The target was an ABM domain-containing protein from Catenulispora.

Target sequence: MSILSHARFTASEGQTESFERIIAELAARAIAEPGTLMYRFFRGTPGTYAVIEQYADAEAAQAHQAANADLLAQIDGCTKEVSITLHGPVGPEIREWAQQAPNVTLFEEPI

Starting nanobody, with residues numbered sequentially along the chain: EVQLVESGGGVVQPGGSLRLSCVASRIIVSKYAWAWYRQTPGNQRDWLATIMIDGSTKYADSVKGRFTVSRDNAKNTVYLQMNSLRPEDTALYYCRDVQWGYWGQGTLVTVSS

Folding the sequences together gives this model.
């Protein structure tokens, strides 16, 4: 069963050009990953962004993070705020992390 | 709880060198990518360098050629070697795992003559 993620970002002041450059490269890499089923960024009000992600399973989600750690670290450096909503069977490692992260909301059980 | 403790900061003259350490507890350094950041008062944290799981590295243009990120998996420690230090390198320096995003308290580096 797949994992669905929705993340929302506010870029740091003066950092929107850098943020958009990095996410363009990230999206290009992500569509080539076998376990990444959807990876799409959207622009909101100025300086705000969302990404919709779908992974085959929890291993694929963690593999995406590992493969793109360079770009994800750079995004962190130009992000003021981020919130994440996760859906599906994320497994024990992601569950433990989400329980300790106030900006992360987790919905594991499908209806 | 995961803990990250940065150390090795201090006062150094321009052109000098420092080696920063980040000792991790309850998180295995070899399993994840790690990044260094720095922050001056009133500003955002700036990304400096990343070491990937496979050991490959990436650097911000401002530090490329002067800073080197590395790790010692047996000591569960990440390092930042800083050479040819400049006054603009004065900042509070942080390490962070890229997967889960834990932060330490930082270590202060002051570069002044």
């Amino acid at each position: 069963m797949s994992i669905l993620s929705h993340a929302r970002f506010t870029a740091s002041e003066g950092q929107t050009e850098s943020f958009e450059r990095i996410i363009a490269e990230l999206a290009a890499r992500a569509i080539a990953e076998p376990g990444t089923l959807m990876y799409r960024f959207f622009r909101g009000t100025p300086g705000t962004y969302a990404v919709i992600e779908q992974y085959a399973d929890a291993e694929a989600a963690q593999a995406h993070q590992a493969a793109n750690a360079d770009l994800l670290a750079q995004i962190d450096g130009c992000t003021k705020e981020v919130s994440i909503t996760l859906h599906g069977p994320v497994g024990p490692e992601i569950r433990e992390w989400a329980q300790q992260a106030p900006n992360v909301t987790l919905f594991e059980e499908p209806i | 709880e995961v803990q990250l403790v940065e150390s090795g900061g201090g006062v150094v003259q321009p052109g000098g060198s420092l080696r920063l350490s980040c000792v991790a507890s309850r998180i295995i350094v070899s399993k994840y990518a790690w990044a260094w950041y720095r922050q001056t008062p009133g500003n955002q944290r700036d990304w400096l360098a990343t070491i990937m799981i496979d050991g490959s590295t990436k650097y911000a243009d401002s530090v490329k050629g002067r800073f080197t990120v590395s790790r010692d998996n047996a000591k569960n420690t990440v390092y930042l070697q800083m050479n040819s230090l400049r006054p603009e390198d004065t900042a509070l320096y942080y390490c962070r795992d890229v997967q889960w995003g834990y932060w330490g308290q930082g270590t202060l580096v002051t570069v002044s003559s």

All structures were modelled, and the effects on binding are computed estimates that have not been tested experimentally.

The first mutant carried M52I and Q99L. In the starting design, which served as the parent, Met52 of CDR2 lay against the target's helical Ala69 and Asp70, while Gln99 of CDR3 touched target Gln65 and made a backbone hydrogen bond to it. Against the target, this mutant was predicted to perform far worse than the parent. It could not be placed reliably. Branched isoleucine may have fitted the helix less well than flexible methionine, or leucine may have been a poor neighbour for polar Gln65.

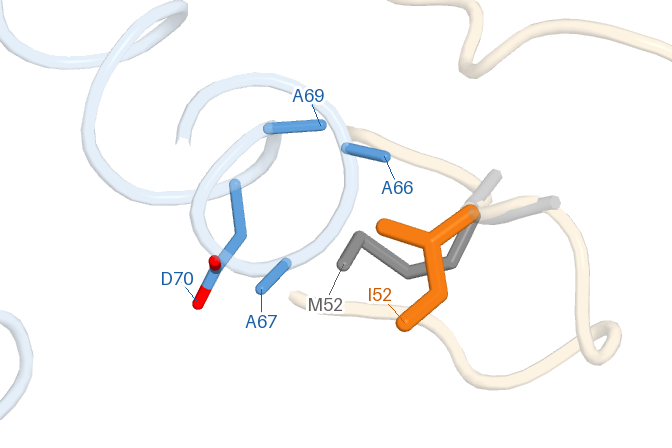
M52I beside target Ala69 and Asp70, with the old side chain gray, the new one orange and target residues blue. Throughout, dashed lines are the polar contacts of just the one model drawn; the text counts only contacts that most of the models share.

A35V was combined with W100L. The binder's Ala35, in CDR1, only grazed target Ala73, whereas its Trp100, in CDR3, rested on target Glu93, Ile94 and Trp97 and had a backbone hydrogen bond to Trp97. This binder was a far weaker predicted hit than the parent. No dependable binding mode emerged. Leucine probably covered less surface than the indole ring, although crowding by valine could also have contributed.

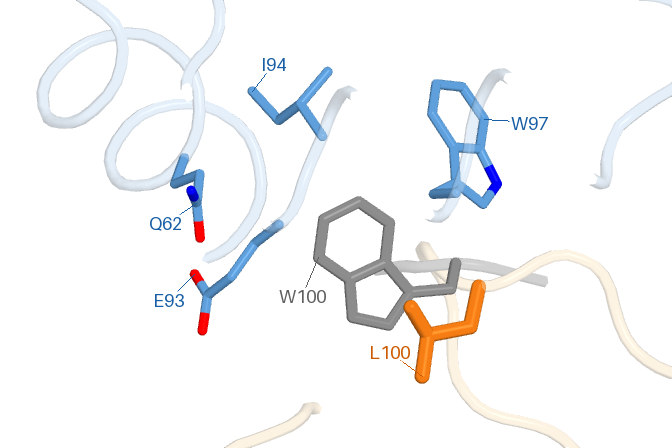
W100L laid onto the parent's pose, near target Glu93, Ile94 and Trp97.

K31A and Y102F altered the edge of the interface, where Lys31 of CDR1 brushed target Glu93 and Tyr102 of CDR3 brushed target Trp97 and Gln100. The mutant's predicted affinity came out far behind the parent's, and its position on the target was uncertain. Losing a positive charge near Glu93 may have mattered, but such faint contacts did not explain so large a drop.

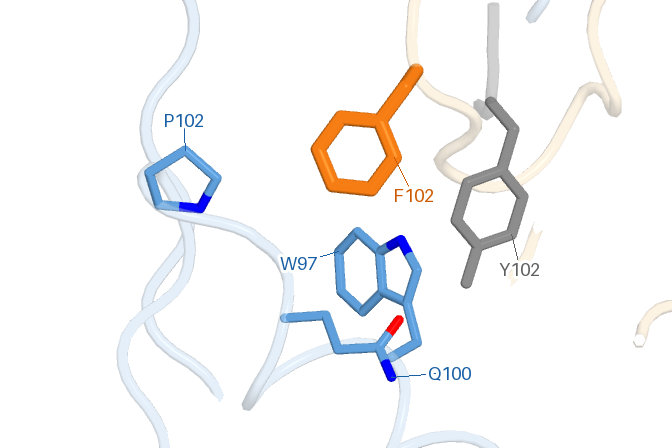
Y102F with target Trp97, Gln100 and Pro102.

The next mutant carried A33L in CDR1 with T50I and K58D in CDR2. The binder's Ala33 lightly touched target Ala69, and its Thr50 skimmed target Ala69, Asp70 and Ala73. Its Lys58 formed a salt bridge with target Asp70, despite lying near the target's positive Arg29. The mutant was predicted to perform far worse than the parent and gave no convincing complex. Aspartate would have turned attraction to Asp70 into repulsion, a plausible cause, though the two bulkier side chains may also have crowded the helix.

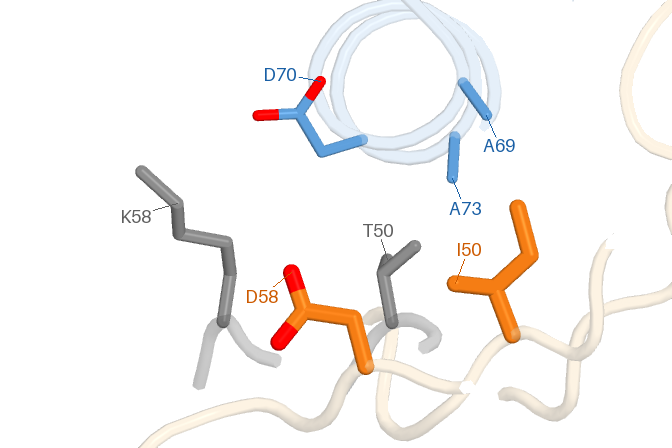
T50I and K58D opposite target Ala69, Asp70 and Ala73.

Y32R, S56T and Y102N placed one substitution in each CDR. The binder's Tyr32 and Ser56 had no persistent target contact, and its Tyr102 only just reached target Trp97 and Gln100. This binder was a stronger predicted hit and became the parent, with all three substitutions carried forward.

The nanobody shifted on the target. Its Arg32 now lay on target Trp97, its Asn102 grazed target Pro102, and its Thr56 still had no lasting partner. Binder Val2, Gln44 and Val98 gained packing against target Gln100, Gln15 and Leu72, respectively, while binder Gln99 and Trp100 lost theirs against target Gln65 and Glu93. Arginine's flat, positive end suits an aromatic ring and may have favored the new pose, but its contribution was not isolated.

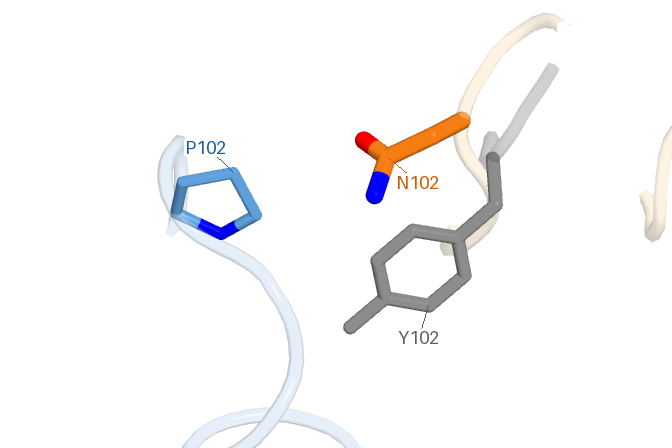
Y102N near target Pro102, with the old binder laid onto the new pose.

I27V came together with W100Y. Ile27 of CDR1 had marginal contact with target Gln100, and the binder's Trp100 now sat against target Gln65 and Trp97. The mutant's predicted affinity came out ahead of the parent's, so it became the parent in turn. Its Val27 remained marginal, while its Tyr100 lay against target Gln100 and Ala101. Binder Gln99 gained a hydrogen bond to target Asp76, and binder Val98 lost its packing against target Ala69. A smaller aromatic ring may have let CDR3 settle differently, though a role for valine could not be excluded.

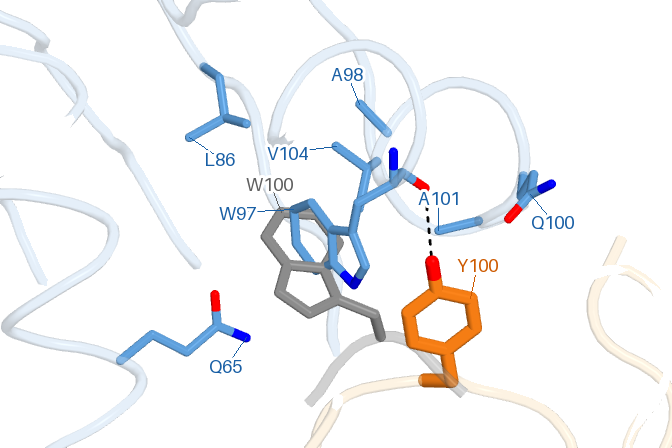
W100Y among target Gln65, Trp97, Gln100 and Ala101.

R32N, V98I and Y100I followed. In the parent, Arg32 contacted target Trp97, Val98 of CDR3 contacted target Leu72 and Ala73, and Tyr100 contacted target Gln100 and Ala101. The mutant was predicted to perform far worse than the parent.

Its Asn32 still touched Trp97 and hydrogen-bonded to target Gln65, its Ile98 added target Ala69, and its Ile100 met target Trp97 and Ala101. Binder Lys31 switched its salt bridge from target Glu93 to Glu96, binder Ile53 left target Ala66, and binder Gln99 lost a hydrogen bond to target Asp76. The new contacts apparently did not repay the losses, so a well-populated interface was no guarantee of improvement.

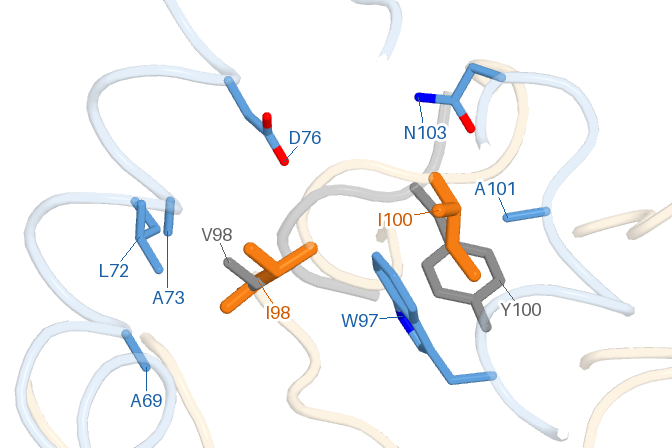
V98I and Y100I with target Ala69, Leu72, Ala73, Trp97 and Ala101.

R96K, Y100R and G101S all fell in CDR3. The binder's Arg96 formed a salt bridge with target Asp76, its Tyr100 rested on target Gln100 and Ala101, and its Gly101 brushed target Asn103. This binder was a far weaker predicted hit than the parent, with no well-defined placement. Lysine kept the charge but may have lacked arginine's reach and hydrogen-bonding geometry. Losing the aromatic ring or glycine's flexibility could equally have been responsible.

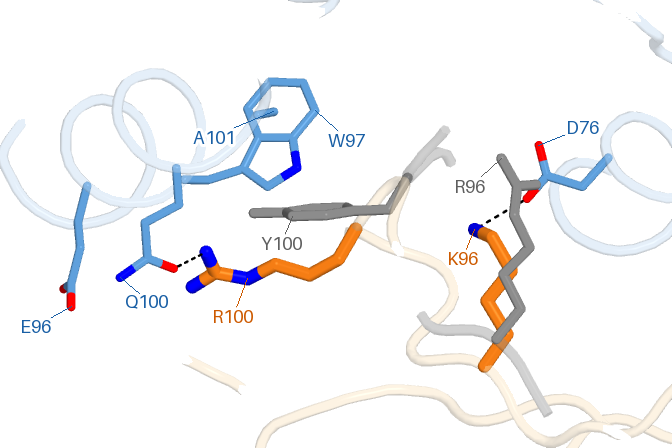
Y100R and R96K with target Asp76, Trp97, Gln100 and Ala101.

T50W was paired with Y100R. The parent's Thr50 sat against target Asp70 and Ala73, and its Tyr100 against target Gln100 and Ala101. Predicted affinity came out far behind that of the parent, and the modelled complex was unreliable. Tryptophan was probably too large for the space beside the helix, but Y100R, shared with the previous mutant, was also a suspect.

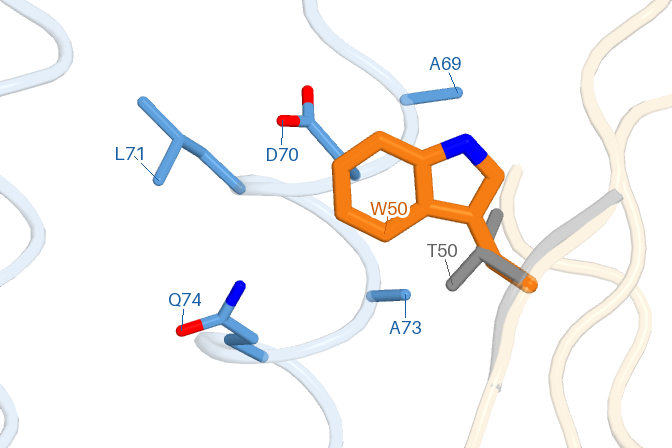
T50W laid onto the parent's pose, beside target Ala69, Asp70 and Ala73.

Another mutant combined V27L, R32I and Q99R. The binder's Val27 grazed target Gln100, its Arg32 lay on target Trp97, and its Gln99 touched target Leu72 and hydrogen-bonded to target Asp76. The mutant was predicted to perform far worse than the parent.

Its Leu27 stayed peripheral, its Ile32 had no stable partner, and its Arg99 traded the old contacts for a backbone hydrogen bond to Trp97. Binder Arg26 lost a backbone hydrogen bond to target Gln100, binder Lys31 its salt bridge to target Glu93, and binder Tyr100 its contact with target Ala101. This suggested a loosening of both CDR1 and CDR3.

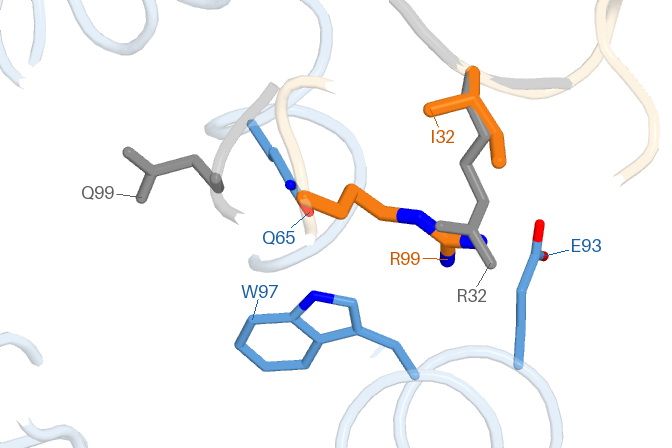
Q99R and R32I with target Gln65, Glu93 and Trp97, the old binder laid onto the new pose.

R32W and N102L replaced the binder's Arg32, which leaned on target Trp97, and its Asn102, which skimmed target Pro102. This binder was a far weaker predicted hit than the parent and found no clear orientation. Both substitutions made the surface more hydrophobic, so this rim may have favored polar or charged groups, even beside a tryptophan.

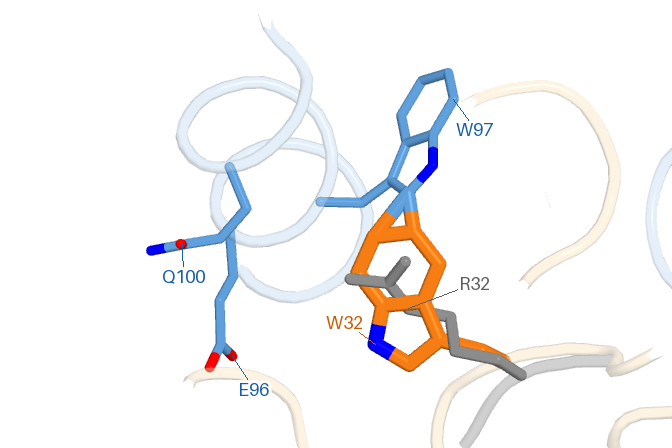
R32W near target Glu96, Trp97 and Gln100.

A33R was tried with K58N. The parent's Ala33 just reached target Ala69, and its Lys58 held the salt bridge to target Asp70. The mutant's predicted affinity came out far behind the parent's, with no trustworthy pose. Neutral asparagine could not preserve the ion pair, and a long arginine may not have fitted where alanine faced the helix.

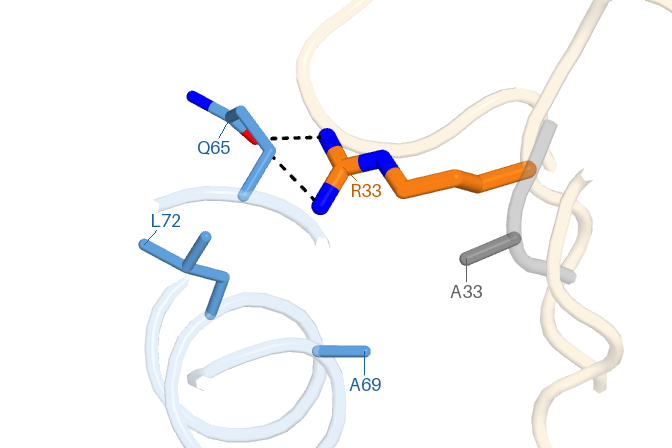
A33R facing target Gln65, Ala69 and Leu72.

R32H, K58E and R96H changed three positive binder residues: Arg32 on target Trp97, and Lys58 and Arg96, paired with target Asp70 and Asp76. The mutant was predicted to perform far worse than the parent, and its binding mode was unresolved. Histidine is mostly uncharged at neutral pH and glutamate is negative, so a lost match to the acidic helix was a likely reason.

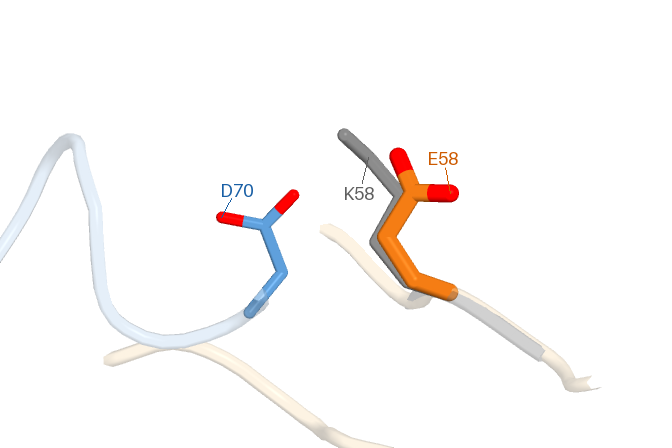
K58E laid onto the parent's pose, opposite target Asp70.

R32L, T50W and V98I were introduced together. The binder's Arg32 touched target Trp97, its Thr50 touched target Asp70 and Ala73, and its Val98 touched target Leu72 and Ala73. This binder was a far weaker predicted hit than the parent and could not be positioned with confidence. Extra bulk against the helix was again plausible as a cause, although the loss of Arg32 confounded it.

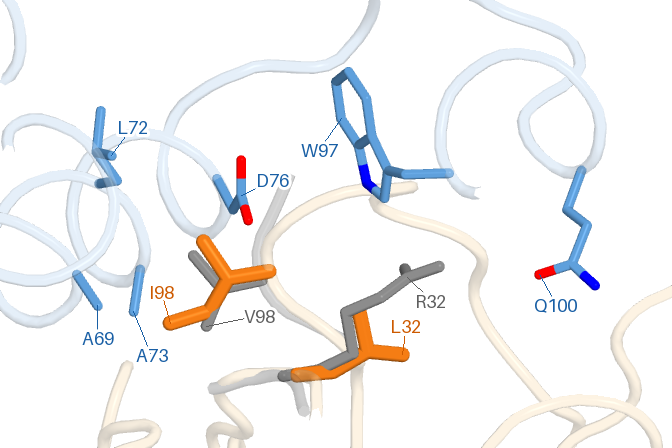
V98I and R32L laid onto the parent's pose, with target Leu72, Ala73 and Trp97.

Q99N and Y100W altered neighbours in CDR3. The parent's Gln99 met target Leu72 and hydrogen-bonded to target Asp76, while its Tyr100 met target Gln100 and Ala101. Predicted affinity came out far behind the parent's, and no reliable complex formed in the model. Shorter asparagine may have failed to reach Asp76. Tryptophan had been accommodated in earlier parents, so its return alone was not an obvious explanation.

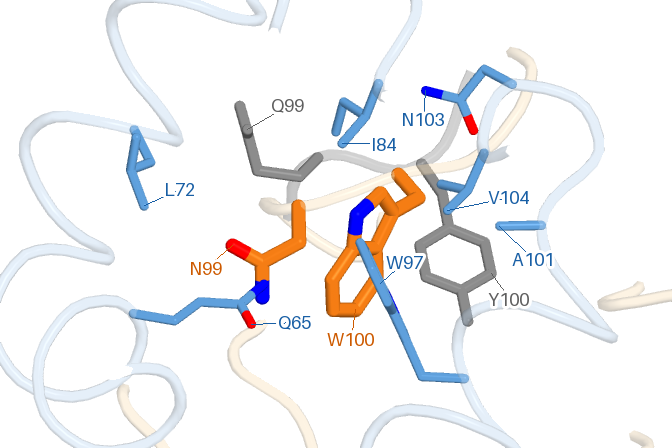
Y100W and Q99N laid onto the parent's pose, with target Gln65, Leu72, Trp97 and Ala101.

V27I and Q99P came next, the former restoring the starting residue. The binder's Val27 brushed target Gln100, and its Gln99 lay on target Leu72 while hydrogen-bonding to target Asp76. The mutant was predicted to perform better than the parent and replaced it.

Its Ile27 remained peripheral, but its Pro99 nestled against target Gln65, Leu72 and Trp97, with a backbone hydrogen bond to Trp97. Binder Val98 regained target Ala69, and binder Tyr100 now made a backbone hydrogen bond to Asp76. Proline restricts the backbone and offers a compact nonpolar ring, so it may have held CDR3 in a complementary shape, although it was not tested alone.

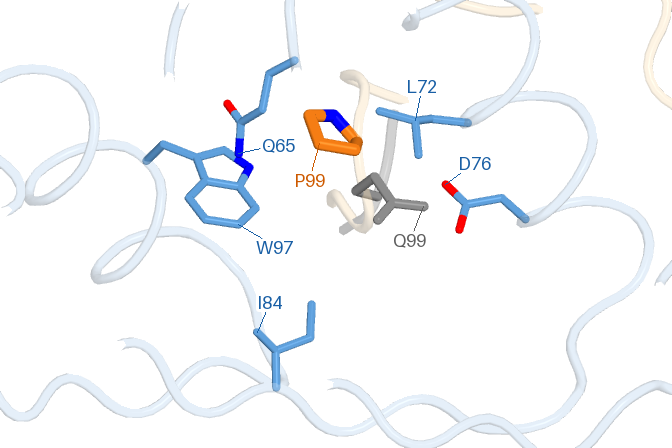
Q99P among target Gln65, Leu72, Asp76 and Trp97.

A33L was then combined with Y100L. In the new parent, Ala33 grazed target Ala69, while Tyr100 lay against target Trp97 and the target's strand residues Phe9 and Ile84, besides its backbone bond to Asp76. This binder was a far weaker predicted hit than the parent.

Its Leu33 reached target Gln65 and Ala69, but its Leu100 lay only against target Ala101. Despite some new packing elsewhere, binder Val2 and Arg26 lost target Gln100, and binder Thr50 lost target Asp70. Leucine may have been unable to replace the ring in that hydrophobic patch, or bulk at binder position 33 may have displaced the loops.

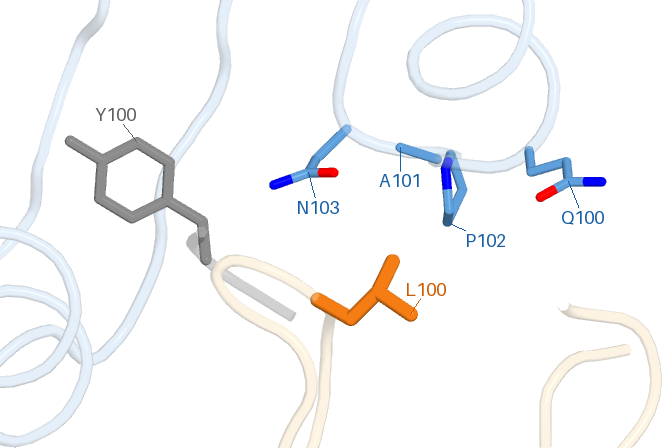
Y100L near target Gln100, Ala101 and Pro102, with the old binder laid onto the new pose.

R32D, P99E and N102Y formed another mutant. The binder's Arg32 lay on target Trp97 and hydrogen-bonded to target Gln100, whose backbone also bonded to binder Asn102. Binder Pro99 touched target Gln65, Leu72 and Trp97. Predicted affinity came out far behind the parent's, without a credible pose. The new carboxylates may have been repelled by target Glu93 and Glu96, and removing proline may have relaxed the loop.

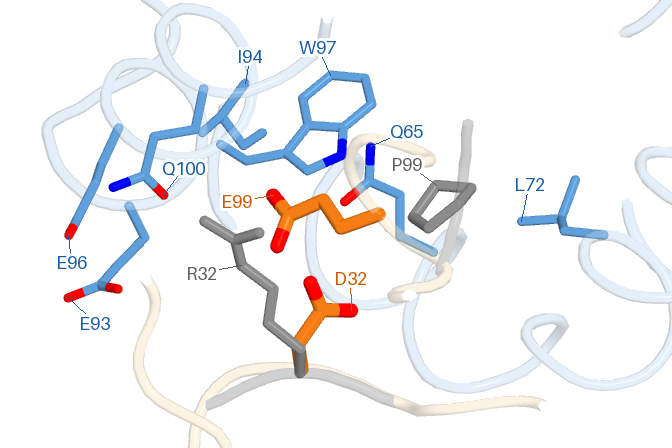
P99E and R32D laid onto the parent's pose, with target Leu72, Glu93, Glu96 and Trp97.

R32Q was paired with G101Q. The parent's Arg32 engaged target Trp97 and Gln100, and its Gly101 lightly touched target Asp76 and Pro102. The mutant was predicted to perform far worse than the parent, and its placement was uncertain. Glutamine can hydrogen-bond but offers no positive charge to an aromatic ring, and a side chain in place of glycine may have strained CDR3.

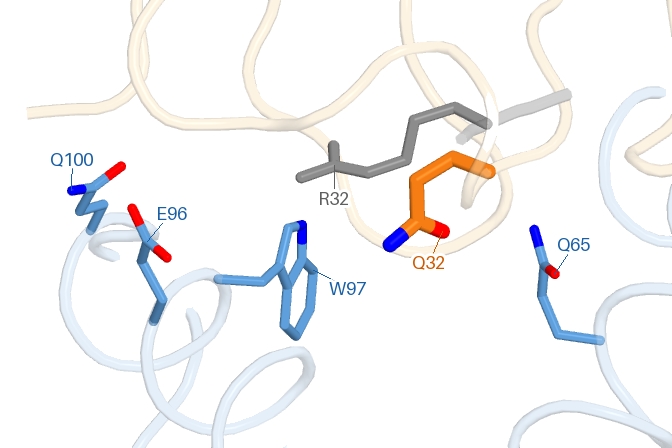
R32Q with target Gln65, Glu96, Trp97 and Gln100.

The best design overall was therefore the parent produced by V27I and Q99P. It differed from the start by Y32R, S56T, Q99P, W100Y and Y102N, had a confidently modelled interface, and was predicted to bind far better than the starting nanobody.

Final sequence: EVQLVESGGGVVQPGGSLRLSCVASRIIVSKRAWAWYRQTPGNQRDWLATIMIDGTTKYADSVKGRFTVSRDNAKNTVYLQMNSLRPEDTALYYCRDVPYGNWGQGTLVTVSS

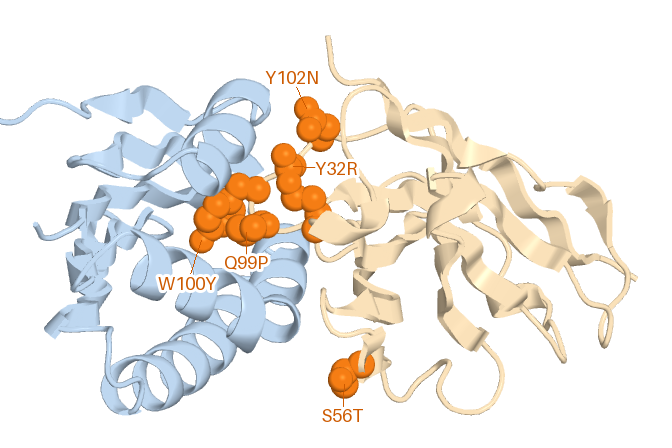
The final complex, with the target pale blue, the binder pale orange and side chains that differ from the start as orange spheres.

Taken together, the predictions favored a binder that met the target's helical Asp70 and Asp76 with positive side chains, Lys58 and Arg96. Along the same helix, target Ala69 to Gly77 were covered by the binder's compact Thr50 and Val98, flexible Met52, and aromatic framework residues Tyr37 and Trp47. Framework Gln44 added a hydrogen bond to target Ser12.

Around target Trp97, they favored a rigid proline at binder position 99, a tyrosine at 100 reaching target Phe9 and Ile84, and an arginine at 32 lying on Trp97 itself. Binder Lys31 paired with target Glu93, while binder Arg26, Arg32 and Asn102 hydrogen-bonded to target Gln100.

Because substitutions always came in groups, each preference remained an inference. With that caution, the predictions argued against neutral or acidic replacements for the binder's positive contact residues, bulky side chains at its positions 33 and 50, nonaromatic residues at 100, and replacing the glycine at 101.